# Editing a minibinder against a PTS EIIB domain

The target is a PTS EIIB type-2 domain-containing protein from Eubacteriales.

Target sequence: MIMKKLKVIIACGSGAVTSTMCSGIVKEIAENNGISAEVTTCSIMEFESQHQSYDVKFTTMGYKFPEEEKYAMNIFPLITGLNAAACKEKIAQMLINAAQEK

Starting binder: PSERERRLAIFNLLQKGLEKILREAYRGASDEEIKRLARKYAKMIVEAYRESGGGNPSEEEAAKALKNMAEYFKELAKKMTFEEVLKEAAKFQ

Predicted structure:
């Protein structure tokens, strides 16, 4: 049985170090929930041109997603540590929902 | 104190802390640019907290955020120049 693989993009305005930290957290959440995810990190410029081809979209900046984007959210709380546990729960639920729908 | 006064106090605490953090991470950066960037990040912290279901951060929560942001900018400075950080930050309003 071929497992559905989610394409996840993470945009971090603070460069590769922050993108790697956030990528690791998202990958761990996916693994803990049995979800196969391909996580790509990028700059904000790359995000604006590329994000349409991804299933789930995370940013750490003030990019505002249209309400039609069901699988997009801000994950800056992972960096600040404020409500990080709640943020991780929302990430997990979003990944689960996206995997089920795709 | 009023809710508005508490929000302003926390915002100022975050901004002042971020100015100190940025000055340590990016020695030689102009005071004006550091203040402007610190204000932008303070705004981002408060807005993301509100969007995640929080209200206004407490002083303890603000201190926690500043501790994490110190680590964040310490690592960032190993990879990005101050000018590069300013360019990326300019894309957010």
């Amino acid at each position: 049985m071929i497992m559905k693989k989610l394409k996840v993009i993470i945009a971090c305005g603070s460069g590769a170090v922050t993108s790697t930290m956030c990528s690791g957290i998202v990958k761990e959440i996916a693994e803990n929930n049995g979800i196969s995810a391909e996580v790509t990190t990028c700059s904000i410029m790359e995000f604006e041109s590329q994000h349409q081809s991804y299933d789930v979209k995370f940013t750490t900046m003030g990019y505002k997603f249209p309400e039609e984007e069901k699988y997009a959210m801000n994950i800056f709380p992972l960096i600040t540590g404020l409500n990080a546990a709640a943020c991780k729960e929302k990430i997990a639920q979003m990944l689960i929902n996206a995997a089920q729908e795709k | 104190p009023s809710e508005r006064e508490r929000r302003l106090a926390i915002f100022n605490l975050l901004q002042k802390g971020l100015e100190k953090i940025l000055r340590e991470a990016y020695r030689g950066a102009s005071d004006e640019e550091i203040k402007r960037l610190a204000r932008k990040y303070a705004k981002m912290i408060v807005e993301a907290y509100r969007e995640s279901g929080g209200g206004n951060p407490s002083e303890e929560e603000a201190a926690k955020a500043l501790k994490n942001m110190a680590e964040y900018f310490k690592e960032l400075a190993k990879k990005m120049t101050f000018e590069e950080v300013l360019k990326e930050a300019a894309k957010f309003q």

All structures and binding outcomes described here were computed, and none was measured.

## Helix 3 and the binder's C-terminal end

Step 1 made the edits E61D and Y72D in the starting binder, the first parent, and the modelled interaction became much weaker. Both sat in helix 3, where E61 had rested against target L82 and Y72 against target T18 and I79. The variant could not be placed reliably on the target. Short, charged aspartates probably covered these largely nonpolar surfaces poorly, though either edit could have been responsible.

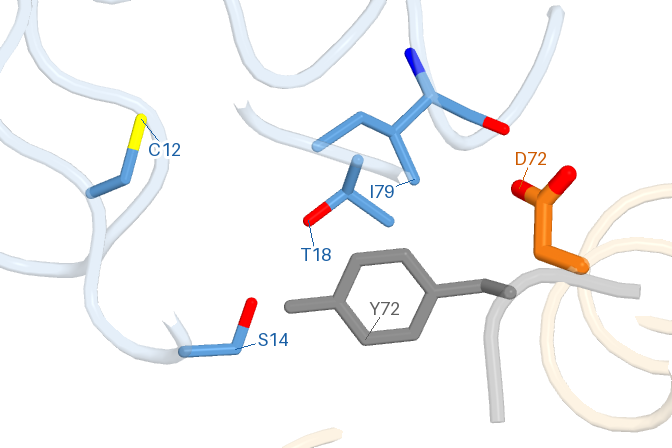
Y72D is shown near target S14, T18 and I79, with the old side chain gray, the new one orange and the target's residues blue. The close-ups each come from a single predicted structure, whose polar contacts are dashed; some don't hold up in repeat predictions, and the text doesn't count them.

Step 2 combined E51S with K91R and left the modelled interaction essentially unchanged. In helix 2, E51 had only grazed target N74 and K90, while S51 hydrogen-bonded to that lysine through its own backbone. In helix 4, R91 exchanged the lysine's contact with target M45 for a salt bridge to target E48. The new polar bonds brought no net benefit, and the parent was retained.

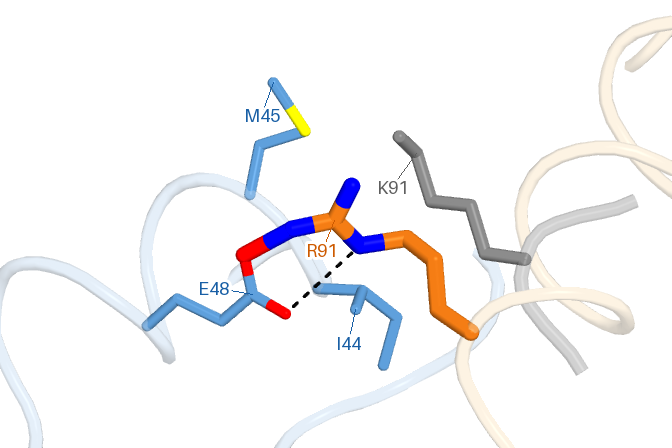
K91R is shown with target I44, M45 and E48.

With N68Y and F92W in step 3, the modelled interaction weakened sharply. Binder N68, in helix 3, had touched target T80 and hydrogen-bonded to its backbone, while F92, in the terminal loop, had lain against target I44, M61 and G62. No dependable pose emerged. Both replacements were larger, so crowding was a plausible cause, as was loss of the asparagine's bond.

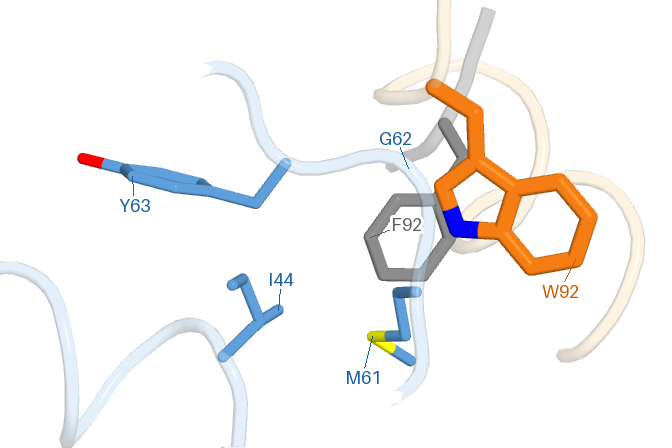
F92W is shown with target I44, M61, G62 and Y63.

## Around target F76 to N83

Step 4, E51L with K64S, gave a weaker modelled interaction. Binder L51 made the backbone bond to target K90 seen with serine. In helix 3, however, K64 had reached target G81 and bonded to its backbone, whereas S64 only brushed target T80, probably because it was too short. Elsewhere, binder I45, S52 and M80 lost their links to target F76, N83 and S14, respectively.

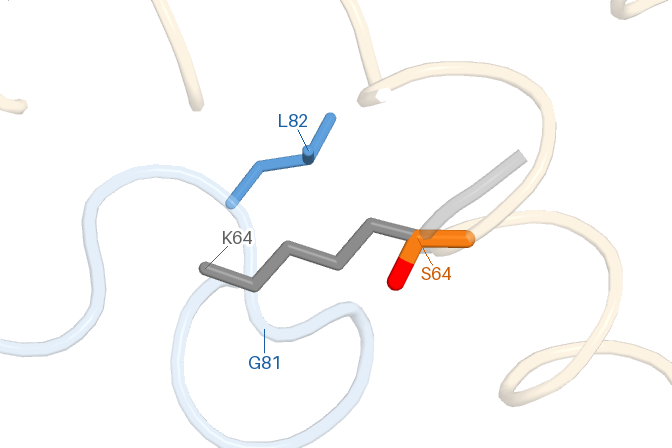
K64S is shown beside target G81 and L82.

The modelled interaction also weakened in step 5, which introduced E61R and F92R. Binder R61 still leaned on target L82, but R92 kept only target G62, giving up I44 and M61. A charged group was probably a poor substitute for a ring against those hydrophobic side chains. Binder K64 also stopped resting on target G81, and binder M80 left target S14.

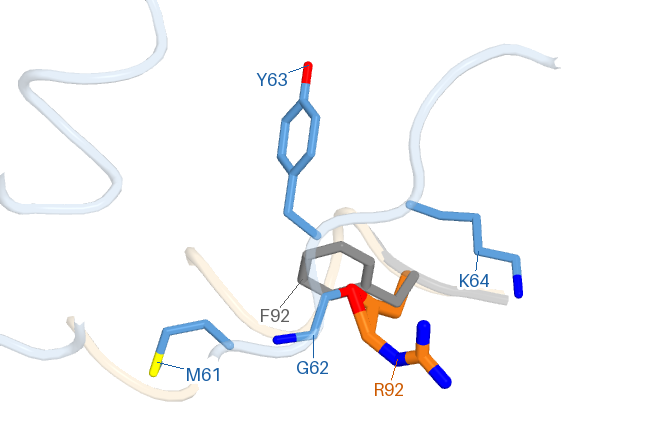
F92R is shown near target M61, G62, Y63 and K64, with the old binder laid onto the new pose.

Step 6 placed M44E and A48I in helix 2, with no appreciable change in the modelled interaction. Binder E44 preserved the methionine's contacts with target M61 and F76 and added a hydrogen bond to target N74. Binder I48 stayed on target P77 but touched N74 instead of F76. The bond may have offset the cost of placing a charge near hydrophobic residues. Neither edit was kept.

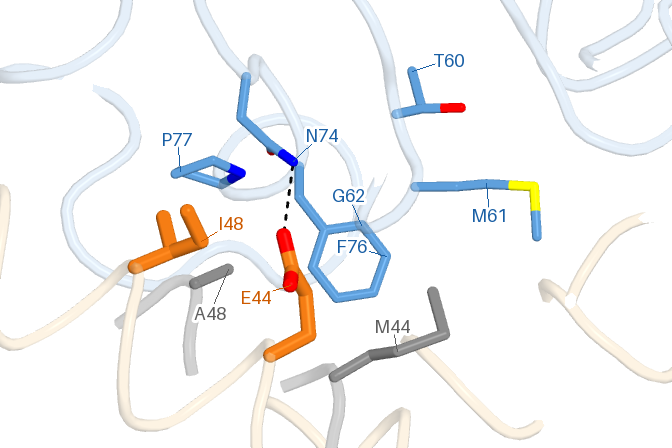
M44E and A48I are shown with target M61, N74, F76 and P77.

Y49W and E51Q, in step 7, made the modelled interaction weaker. In helix 2, W49 met target L82 and N83 just as tyrosine had, and Q51 formed the familiar backbone bond to target K90. The visible loss lay elsewhere, as binder K64 let go of target G81 entirely. The larger ring may have disturbed that loop, but the contacts at the edited positions did not explain the result.

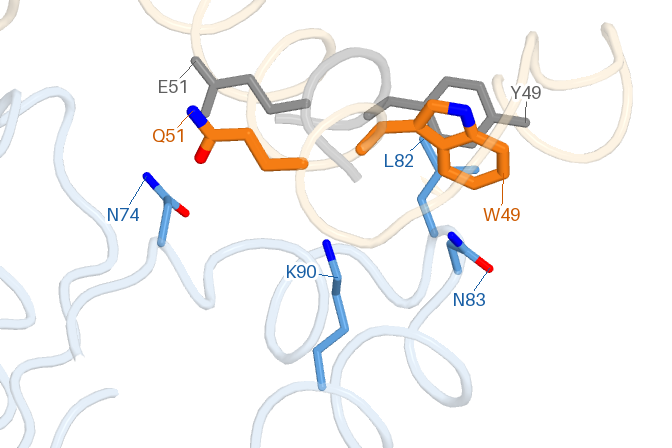
Y49W and E51Q are shown with target N74, L82, N83 and K90.

Step 8 paired M69Y with E75L, and the modelled interaction was far weaker. Within helix 3, M69 had nestled against target F76, while E75 had made only glancing contact with target V17. The variant's placement was too uncertain to assign new contacts. A rigid tyrosine may not have fitted where flexible methionine did, although the leucine could also have contributed.

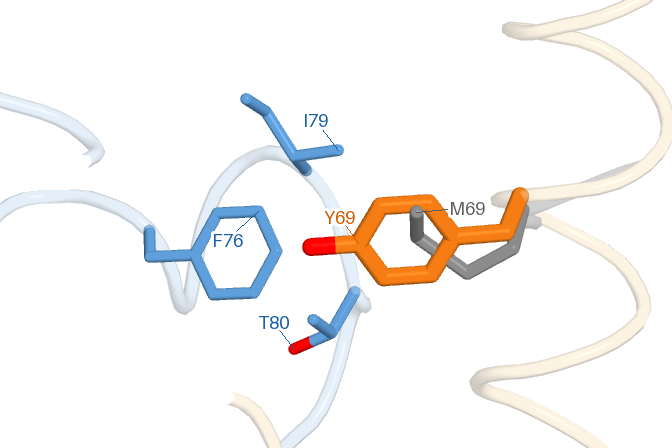
M69Y is shown near target F76, I79 and T80, with the variant laid onto the earlier design's pose.

After E61A and K64R in step 9, the modelled interaction was again weaker than the parent's. Binder A61 hardly reached target L82, and R64 skimmed target T80 and L82 without bonding to G81. Arginine preserved the positive charge, so the lost bond seemed to depend on lysine's particular shape, or on support from binder position 61.

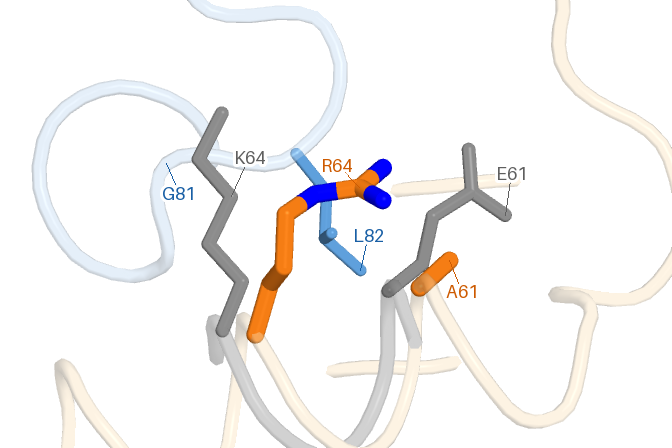
K64R and E61A are shown beside target G81 and L82.

## The flanks of the interface

Step 10 introduced M44A and K91Y, and the modelled interaction grew stronger. Despite its size, binder A44 still touched target M61 and F76, and nearby binder Y41 gained contact with that methionine. Binder Y91 spread across target I44, M45 and E48, where lysine had met only M45. A broad ring plausibly suited this partly hydrophobic patch better than the charged chains of lysine or arginine, though the alanine may have helped too. Both edits passed into the new parent.

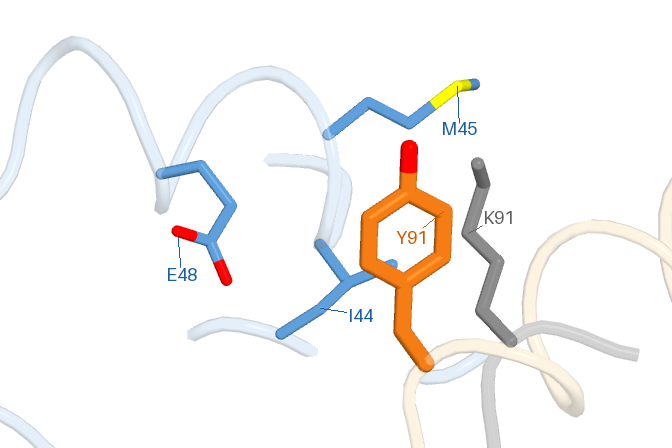
K91Y is shown with target I44, M45 and E48.

The modelled interaction strengthened with S52M and E75D in step 11. In helix 2, S52 had hydrogen-bonded to target N83, and M52 traded that bonding for a wide contact with target P77, N83, A86, C87 and K90, apparently filling a shallow hollow. Binder E75 had simply rested on target V17. The shorter D75 touched target G15 and V17 and hydrogen-bonded to the backbone of V17 and T18, as well as to the T18 side chain.

Backbone NH groups at the start of a helix often welcome a carboxylate, which may explain that fit. Binder Y91 also reached target Y63, while binder Y41 left target F76 and binder E51 lost a backbone bond to target K90. Both edits were carried forward, with their separate contributions unresolved.

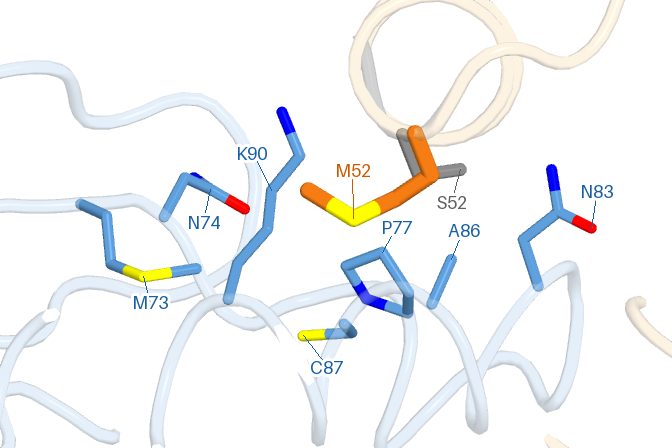
S52M is shown with target P77, N83, A86, C87 and K90.

Step 12 applied Y49S and D75L to this parent and weakened the modelled interaction. Binder S49 still touched target L82 and bonded to N83, but offered less surface than a ring. Binder L75 kept only target V17, losing the aspartate's hydrogen bonds, which a hydrocarbon side chain cannot supply. Binder Y41 and F92 picked up contacts, but a salt bridge from binder E47 to target K64 disappeared, as did the contact of binder Y91 with target Y63.

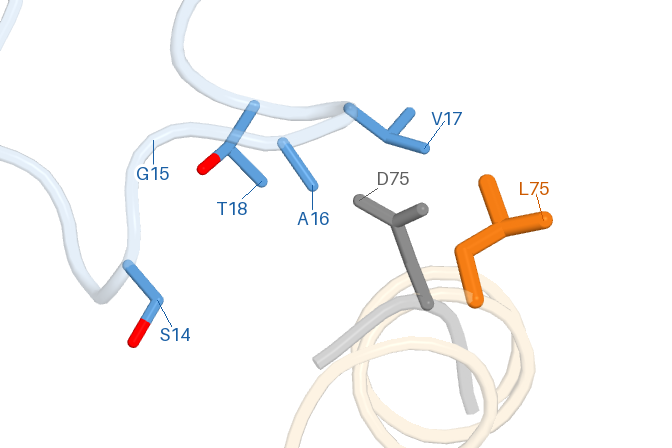
D75L is shown beside target G15, A16, V17 and T18.

## The target's G13 and M61 loops

In step 13, L13I and F92M left the modelled interaction about where it was. Binder position 13, in helix 1, had no lasting target contact with either residue. Binder M92 retained target M61 and G62 and added Y63, suggesting that a flexible hydrophobic chain could replace the ring. Among other shifts, binder E88 swapped a hydrogen bond to the backbone of target I44 for one to target S14. The parent stayed the same.

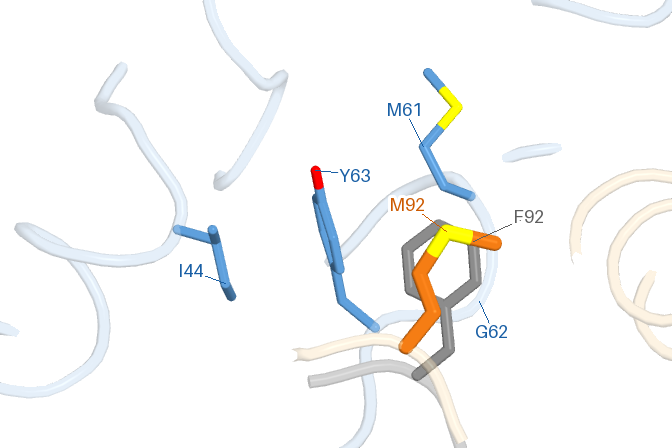
F92M is shown with target I44, M61, G62 and Y63.

Step 14 combined L76K with F92M, producing a stronger modelled interaction. In helix 3, L76 had hovered at the edge of target G13, S14 and G15, whereas K76 hydrogen-bonded to the G13 backbone. Lysine's long chain and amino group probably suited an exposed carbonyl there. Binder M92 now touched only target M61.

Binder E88 settled against target G13 and M61 while losing its bond to target I44, and target F76 regained binder Y41 but lost binder I45 and A48. Since F92M had brought no gain alongside L13I, lysine was the likelier contributor, although it was never tested alone. Both edits entered the parent.

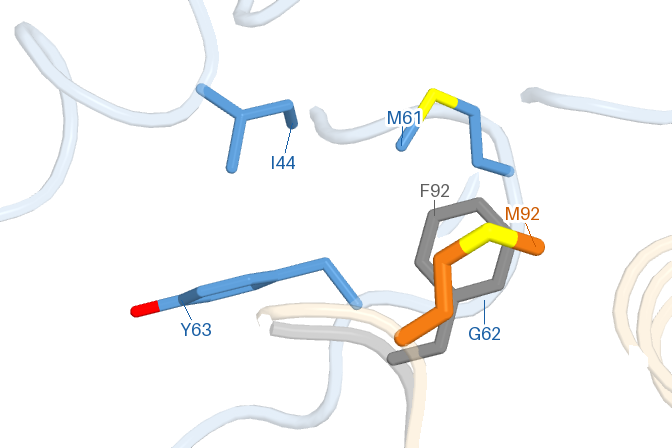
F92M is shown with target I44, M61, G62 and Y63.

A weaker modelled interaction followed I45L and Y72N in step 15. In helix 2, L45 kept target T80 and added L82, and binder A48 regained target F76. Binder N72 bonded to target T18 and still touched I79, but no longer covered S14. Meanwhile, binder D75 lost its bond to the target T18 side chain, and binder Y41 left target M61. As with aspartate in step 1, a small polar residue seemed unable to stand in for the ring at position 72.

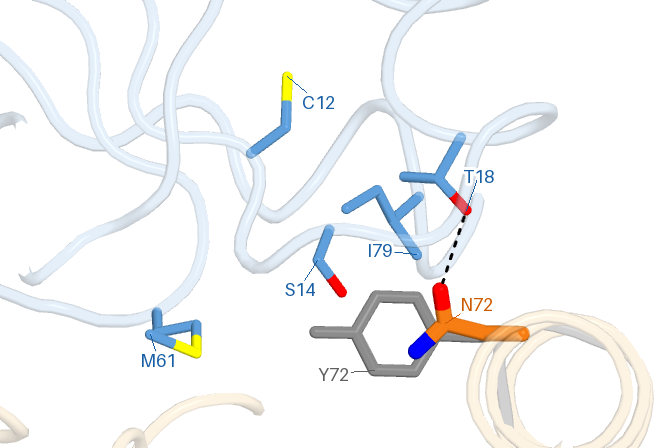
Y72N is shown with target S14, T18, M61 and I79.

Step 16, G54Q with K79S, made little difference to the modelled interaction. Binder loop residue G54 had grazed target N83, and Q54 found no steady partner. In helix 3, K79 had lain along target G15 and A16, while S79 bonded to the side chain and backbone of target S14. Despite a few other gains, binder K76 lost its bond to target G13, and binder Y72 and E88 lost contacts with the same loop. The changes apparently cancelled, and the parent was kept.

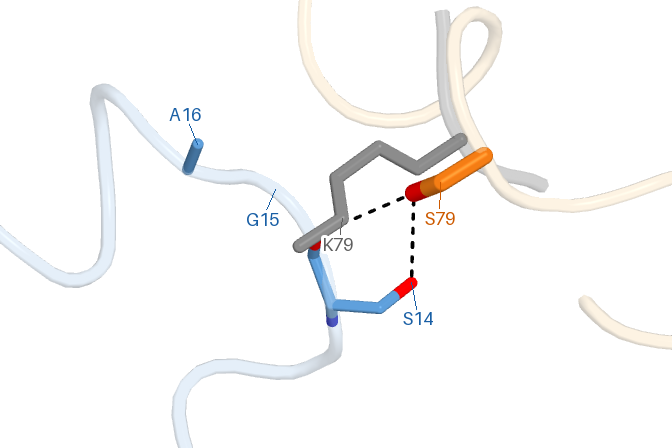
K79S is shown with target S14, G15 and A16.

## What the target wants from a binder

The best design was the parent from step 14, carrying M44A, S52M, E75D, L76K, K91Y and F92M. Its modelled interaction was far stronger than that of the starting binder, and its interface was predicted with confidence.

Best design: PSERERRLAIFNLLQKGLEKILREAYRGASDEEIKRLARKYAKAIVEAYREMGGGNPSEEEAAKALKNMAEYFKDKAKKMTFEEVLKEAAYMQ

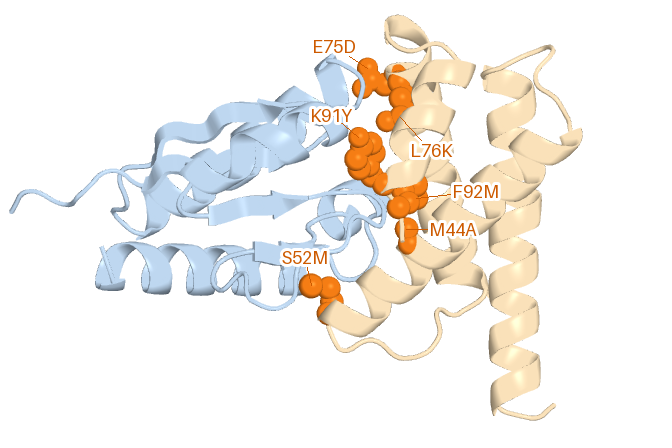
The whole final complex is shown with the target pale blue, the binder pale orange and the side chains that differ from the start as orange spheres.

The predictions favored nonpolar cover across the middle of the site: binder Y41, A44 and M69 at target F76, binder I45 and A48 at target T80 and P77, and binder Y49, E61 and A65 around target L82. On the flanks, they favored methionine at binder position 52, beside target A86 and C87, and tyrosines at 72, over target T18 and I79, and at 91, over target I44 and M45. Phenylalanine or methionine suited binder position 92, next to target M61.

The favored polar side chains reached the target's backbone: binder K64 to G81, N68 to T80, D75 to V17 and T18, and K76 to G13. Extra bonds from binder positions 44, 51 and 79, or a salt bridge from 91, came with no net predicted gain.

Because the edits came in pairs, the warnings are tentative. The predictions disfavored designs that replaced binder Y49, E61 or K64, put small polar residues at 72 or leucine at 75, introduced tyrosine at 68 or 69, or placed tryptophan or arginine at 92.